Side-chain swaps in a nanobody against a DUF1330 protein

The target is a DUF1330 domain-containing protein from Gammaproteobacteria, possibly a single domain of a longer chain. Its site spans a helical stretch, neighbouring strands and the loops beside them, and mixes nonpolar side chains with charges of both signs.

Target sequence: MNKKGYLLAELTITDPSVFYEDYMTKVKPILKKFEAKFLVATDSPEVIEGERVVPRVIFLEFSSVEKAREFYYSPEYEDIIDFRFKSSSAHLYILDGLPG

Starting nanobody: QVQLVESGGGLVQAGGSLRLSCAASGFTFSIIMMGWYRQAPGKQRELVAAITSGGVPNYGDSVKGRFTISRGNAKNTVYLQMNSLSVEDTAVYYCARVEYDPGDDWEEDYKVYWGQGTQVTVSS

Structures and outcomes alike come from computational prediction, with nothing measured in an assay. Residues are numbered sequentially along each chain, not by an antibody scheme. Each variant is compared with the parent, the best design so far.

At the start, the nanobody's CDR1, CDR2 and framework cover target residues I13 to S17. Its CDR3 lies against target Y20 and E21 and forms salt bridges with target K28 and K32.

Variant 1 carries Y110->M and V112->I, both in CDR3, and the modelled interaction gets weaker. In the parent, Y110 rests against target Y20 and hydrogen-bonds to target R56, while V112 touches target E21. The variant cannot be placed reliably on the target, so its contacts offer no explanation. Losing the aromatic ring is one possible cost.

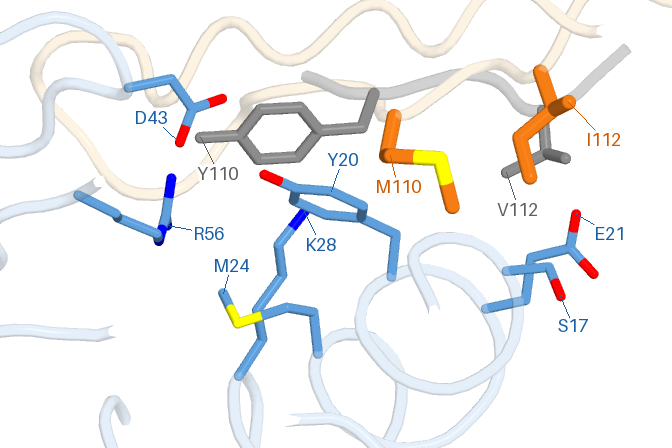
Y110->M and V112->I, with old side chains in gray, new ones in orange and target residues, including Y20, E21 and R56, in blue. Only one of the repeated predictions is pictured each time, with dashes for its possible hydrogen bonds; a bond that most other predictions lack is treated as absent in the text.

Variant 2 combines M34->S in CDR1 with Y110->F, which strengthens the modelled interaction. Position 34 makes no lasting target contact before or after. Without the hydroxyl, F110 gives up the hydrogen bond to target R56 but keeps target Y20 and adds M24. A plain ring probably suits these largely nonpolar neighbours, though the swaps are not tested apart. Binder Y37 also gains contact with target P16. This variant becomes the parent.

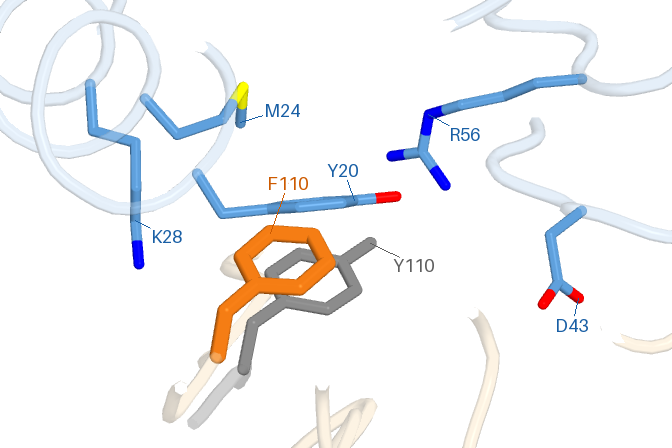
Y110->F beside target Y20, M24 and R56.

With P57->A in CDR2 and Y100->R in CDR3, variant 3 has a stronger modelled interaction. Neither residue at 57 steadily engages the target. Y100 only grazes target A41, whereas R100 hydrogen-bonds to that residue's backbone and forms a salt bridge with target D43. These gains may outweigh the costs: R100 sits near the positive target R56, binder E108 comes close to the negative D43, and binder S53 loses its hydrogen bond to D43. Both swaps carry forward.

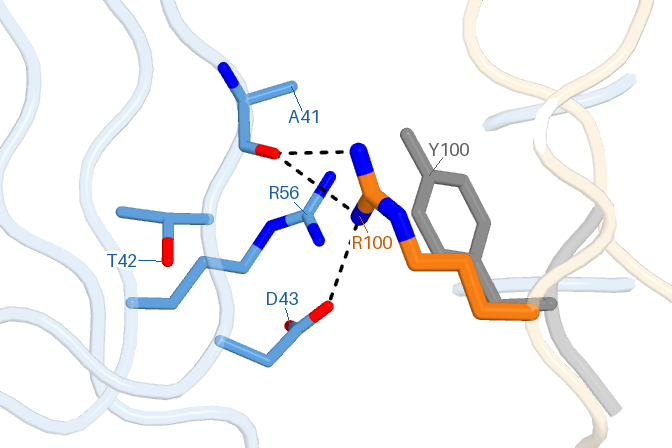
Y100->R near target A41, D43 and R56.

Variant 4 makes N58->K in CDR2 and E108->A in CDR3. The modelled interaction gets much weaker. N58 hydrogen-bonds to the backbone of target T14, while lysine lies against target T12 instead. A108 keeps a backbone hydrogen bond to target K28 but has no charge to pair with target R56. The nanobody shifts, and its Y37 loses hydrogen bonds to target D15 and S17. New CDR2 bonds to target D43 and S44 apparently do not compensate.

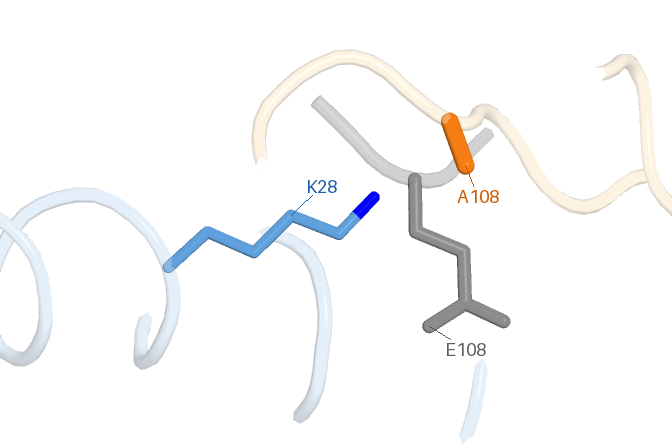
E108->A with target K28, the old binder overlaid on the new pose.

Variant 5, N58->F with F110->V, weakens the modelled interaction. F58 lies against target T12 and T14, but its ring cannot replace the hydrogen bond of asparagine. The smaller V110 reaches target Y20 and no longer M24. Nearby, binder E108 and D109 lose their salt bridges to target R56 and K28, so the cost may spread along CDR3.

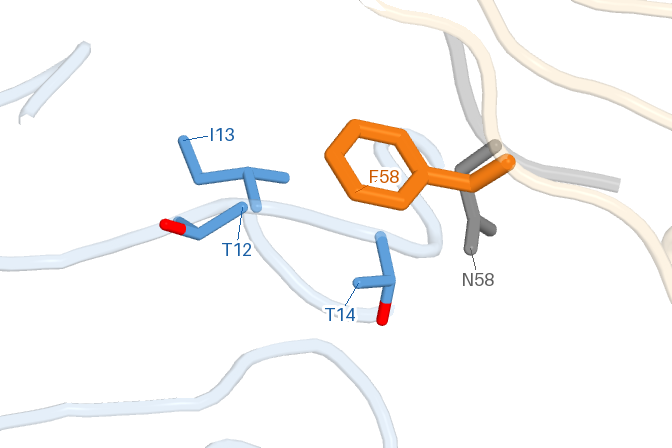
N58->F beside target T12, I13 and T14.

Variant 6 introduces D101->L and G103->S in CDR3, and the modelled interaction gets stronger. Neither position holds a steady target contact in either design. However, binder W106 gains a backbone-to-backbone hydrogen bond with F38 on a target strand, and binder Y37 regains target P16. An indirect effect on the shape of the loop is plausible, from either swap or both. This is the new parent.

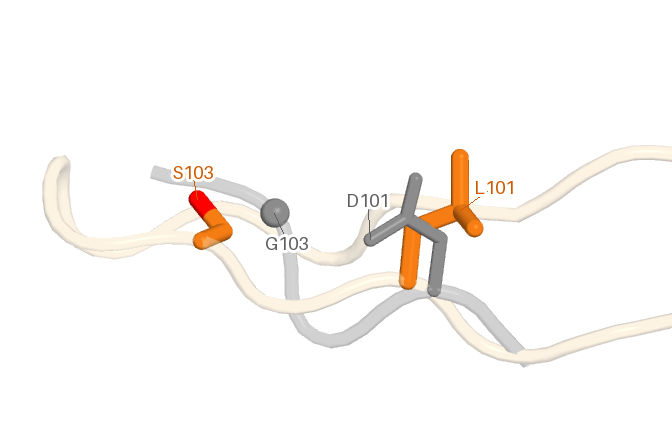
D101->L and G103->S, with no target residue near enough to be drawn.

In variant 7, G54->R in CDR2 and L101->D leave the modelled interaction far weaker. Unlike glycine, R54 touches target S44 and hydrogen-bonds to its backbone. Position 101 remains without steady contact, yet binder W106 loses its hold on target K37, F38 and L39. This fits the idea that L101 helps arrange CDR3, although R54 could also be responsible.

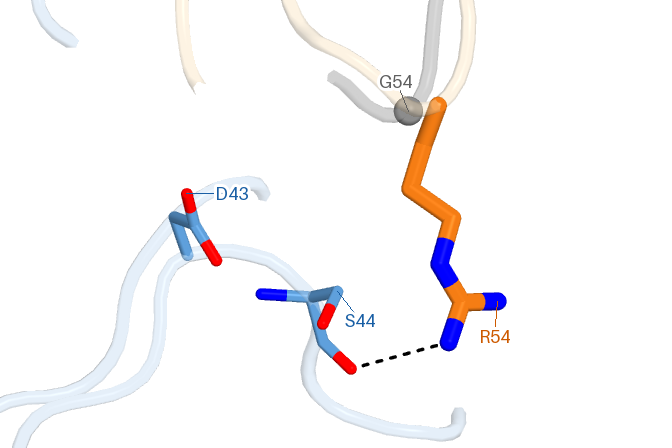
G54->R near target D43 and S44.

Variant 8 pairs R100->M with W106->L in CDR3, giving a weaker modelled interaction. The uncharged M100 merely brushes target A41, with neither the backbone hydrogen bond nor the salt bridge to target D43. L106 keeps target K37 and the backbone bond to F38, but lacks the broad ring that reaches L39. Either loss could matter.

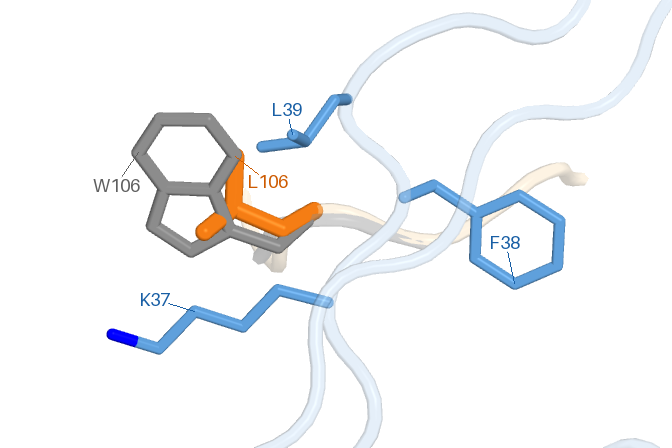
W106->L against target K37, F38 and L39.

For variant 9 the swaps are E107->D and V112->T, both in CDR3, and the modelled interaction weakens. E107 only skims target K28, K32 and F38, while the shorter D107 forms a salt bridge with K28. T112 touches target E21 as valine does. Elsewhere, binder W106 loses its backbone bond to target F38 and binder V56 leaves target P55, which may cost more than the new charge pair returns.

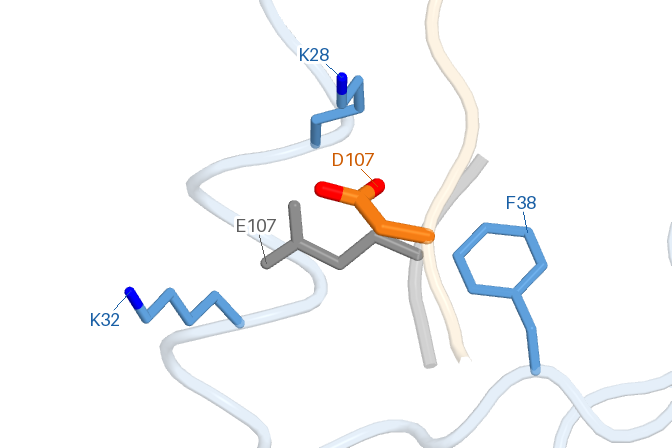
E107->D among target K28, K32 and F38.

Variant 10 takes I32->H in CDR1 together with F110->I. The modelled interaction becomes much weaker. H32 stays against target Y20 and D43 and adds hydrogen bonds to both, but I110 keeps only Y20 and loses target M24. Contacts with target P16, L39 and P55 also disappear. The missing ring at 110 is a likely contributor, and burying a polar histidine may carry its own cost.

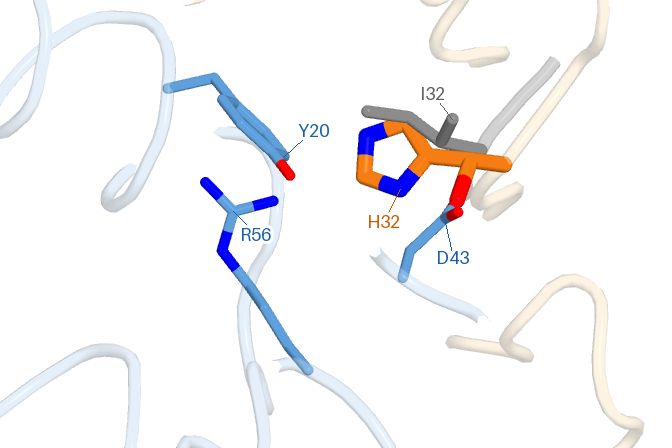
I32->H near target Y20, D43 and R56.

A50->L in CDR2 and E108->D make up variant 11, whose modelled interaction is far weaker. L50 keeps target P16 and reaches T14, but its bulk may displace the framework, since binder Y37 leaves target S17 and binder L47 leaves target D15. D108 keeps the backbone bond to target K28 while losing the salt bridge to R56 and the contacts with F38 and A41. Aspartate has the same charge as glutamate but seems too short here.

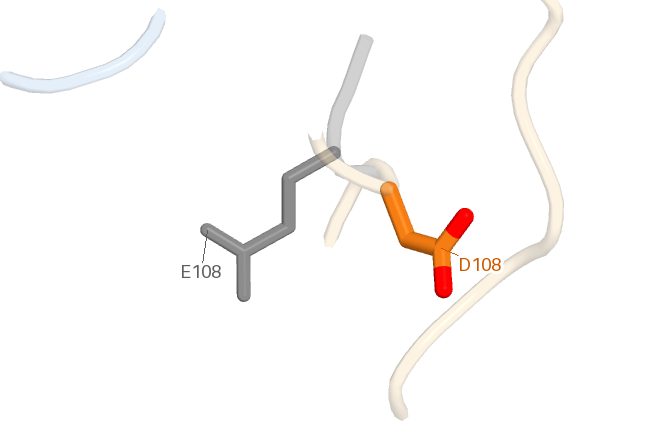
E108->D, with the old binder overlaid on the new pose and no target residue close enough to be drawn.

Variant 12 has M33->I in CDR1 and S53->P in CDR2, and the modelled interaction stays about the same. Isoleucine covers target I13 and P16 as methionine does, suggesting that either aliphatic chain serves. Position 53 is peripheral: serine grazes target D43 and S44, and proline grazes only D43. The parent is kept.

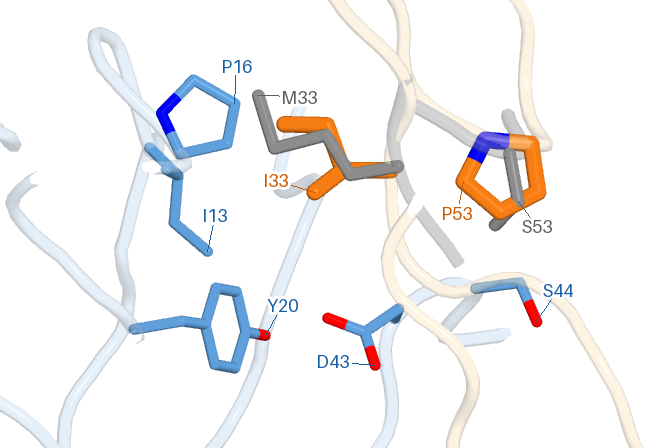
M33->I and S53->P with target I13, P16, D43 and S44.

Variant 13 brings I32->L and R100->K, weakening the modelled interaction. L32 retains the contacts with target Y20 and D43. K100 is still positive, but it hardly reaches target A41 and makes no salt bridge to D43. Arginine's broad guanidinium group may be what lets one side chain engage both. Contacts with target P16 and P55 are lost too.

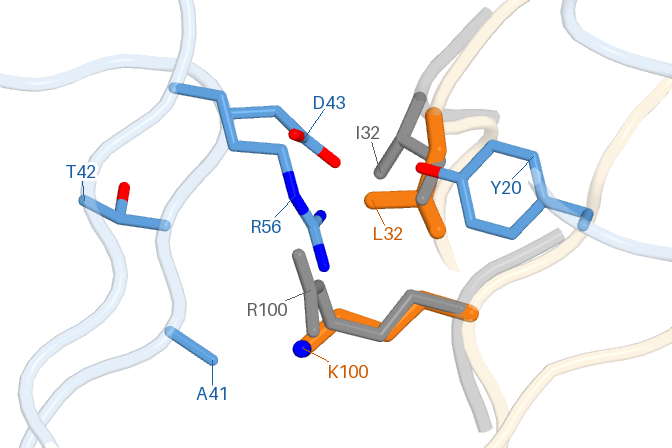
R100->K and I32->L near target Y20, A41 and D43.

With M33->Y and N58->I in variant 14, the modelled interaction gets much weaker. Y33 keeps target I13 and P16 and extends to Y20. I58 still touches target T14 but cannot hydrogen-bond to it through its side chain. Binder Y37 gains a hydrogen bond to target S17 while losing its packing against D15 and P16. Crowding by the larger ring and the missing bond at 58 are both plausible causes.

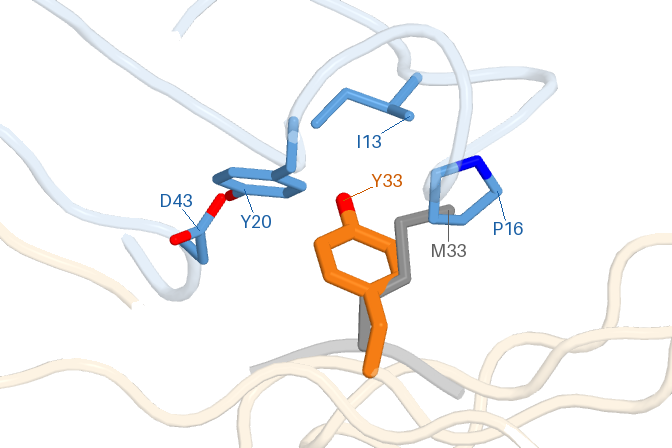
M33->Y beside target I13, P16 and Y20.

Variant 15 carries I31->N in CDR1 and V56->I in CDR2, leaving the modelled interaction essentially unchanged. Position 31 has no lasting target contact either way, and I56 rests on target P55 just as valine does. Binder F110 gains target T25 and K28 while binder Y37 loses some packing, perhaps an even trade. Neither swap is kept.

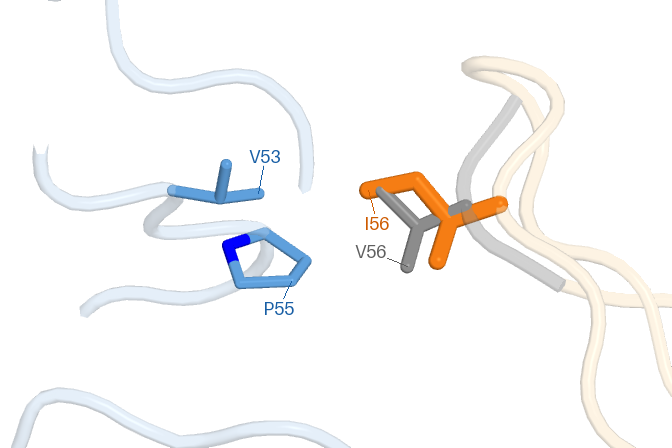
V56->I next to target V53 and P55.

Variant 16 combines N58->S and E108->P, and the result is a weaker modelled interaction. S58 preserves both the contact with target T14 and the bond to its backbone. P108 keeps the contacts with target K28, F38 and A41 and removes a negative charge near D43, but gives up the salt bridge to R56. That loss may explain the outcome, along with binder W106 losing target L39 and its backbone bond to F38.

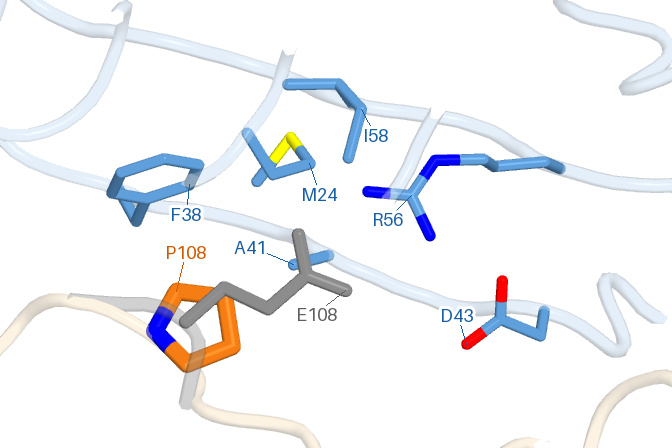
E108->P among target F38, A41, D43 and R56.

In variant 17, R100->S and F110->I make the modelled interaction far weaker. The short S100 has none of arginine's bonds to target A41 and D43, and I110 again touches target Y20 without M24. Packing against target F38, L39 and P55 is also reduced. Shrinking both side chains probably loosens the wider interface.

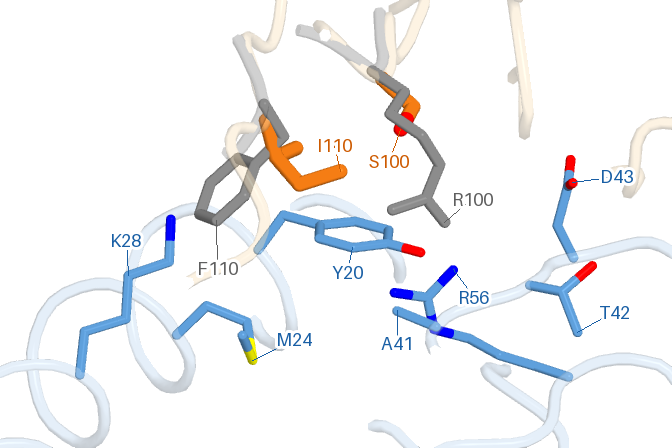
F110->I and R100->S with target Y20, M24, A41 and D43.

The best design overall is variant 6, which carries M34->S, P57->A, Y100->R, D101->L, G103->S and Y110->F. Its modelled interaction is much stronger than that of the starting nanobody, and its interface is predicted with confidence.

Final nanobody: QVQLVESGGGLVQAGGSLRLSCAASGFTFSIIMSGWYRQAPGKQRELVAAITSGGVANYGDSVKGRFTISRGNAKNTVYLQMNSLSVEDTAVYYCARVERLPSDDWEEDFKVYWGQGTQVTVSS

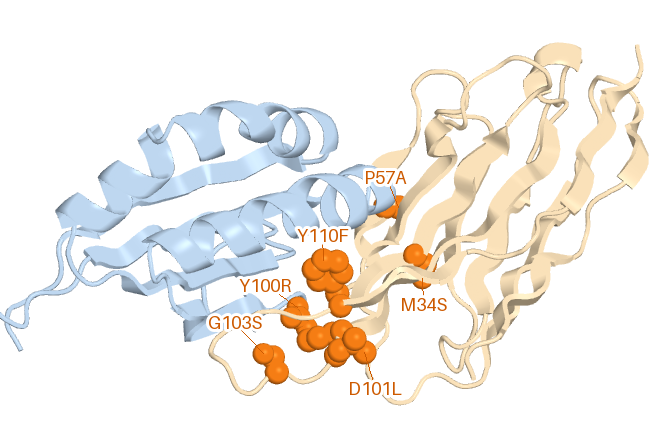
The final complex, with the target in pale blue, the binder in pale orange and side chains that differ from the start as orange spheres.

Because every variant changes a pair of residues, preferences at single positions are inferences. In CDR3, the predictions favor phenylalanine at 110 against target Y20 and M24, arginine at 100 to engage target A41 and D43, and glutamate at 108 to reach target R56. They also favor tryptophan at 106 lying along target K37 to L39, possibly supported by binder L101 and S103. Binder D109 pairs with target K28, though it is never varied.

Around target I13 to S17, the favored design has a small hydrogen-bonding side chain at binder position 58, alanine at 50 and an aliphatic residue at 33. Binder I32 meets target Y20 and D43, and valine or isoleucine at 56 covers target P55. The framework residues Y37, L47 and W114 contribute contacts but are not tested by swaps.

The predictions disfavor non-aromatic residues at 110, bulkier ones at 33 and 50, and swaps that drop the hydrogen bonds to the backbones of target T14 and F38. Keeping the charge alone, with lysine at 100 or aspartate at 108, does not preserve the modelled contacts, and a new polar contact appears to be worth little when established ones are lost alongside it.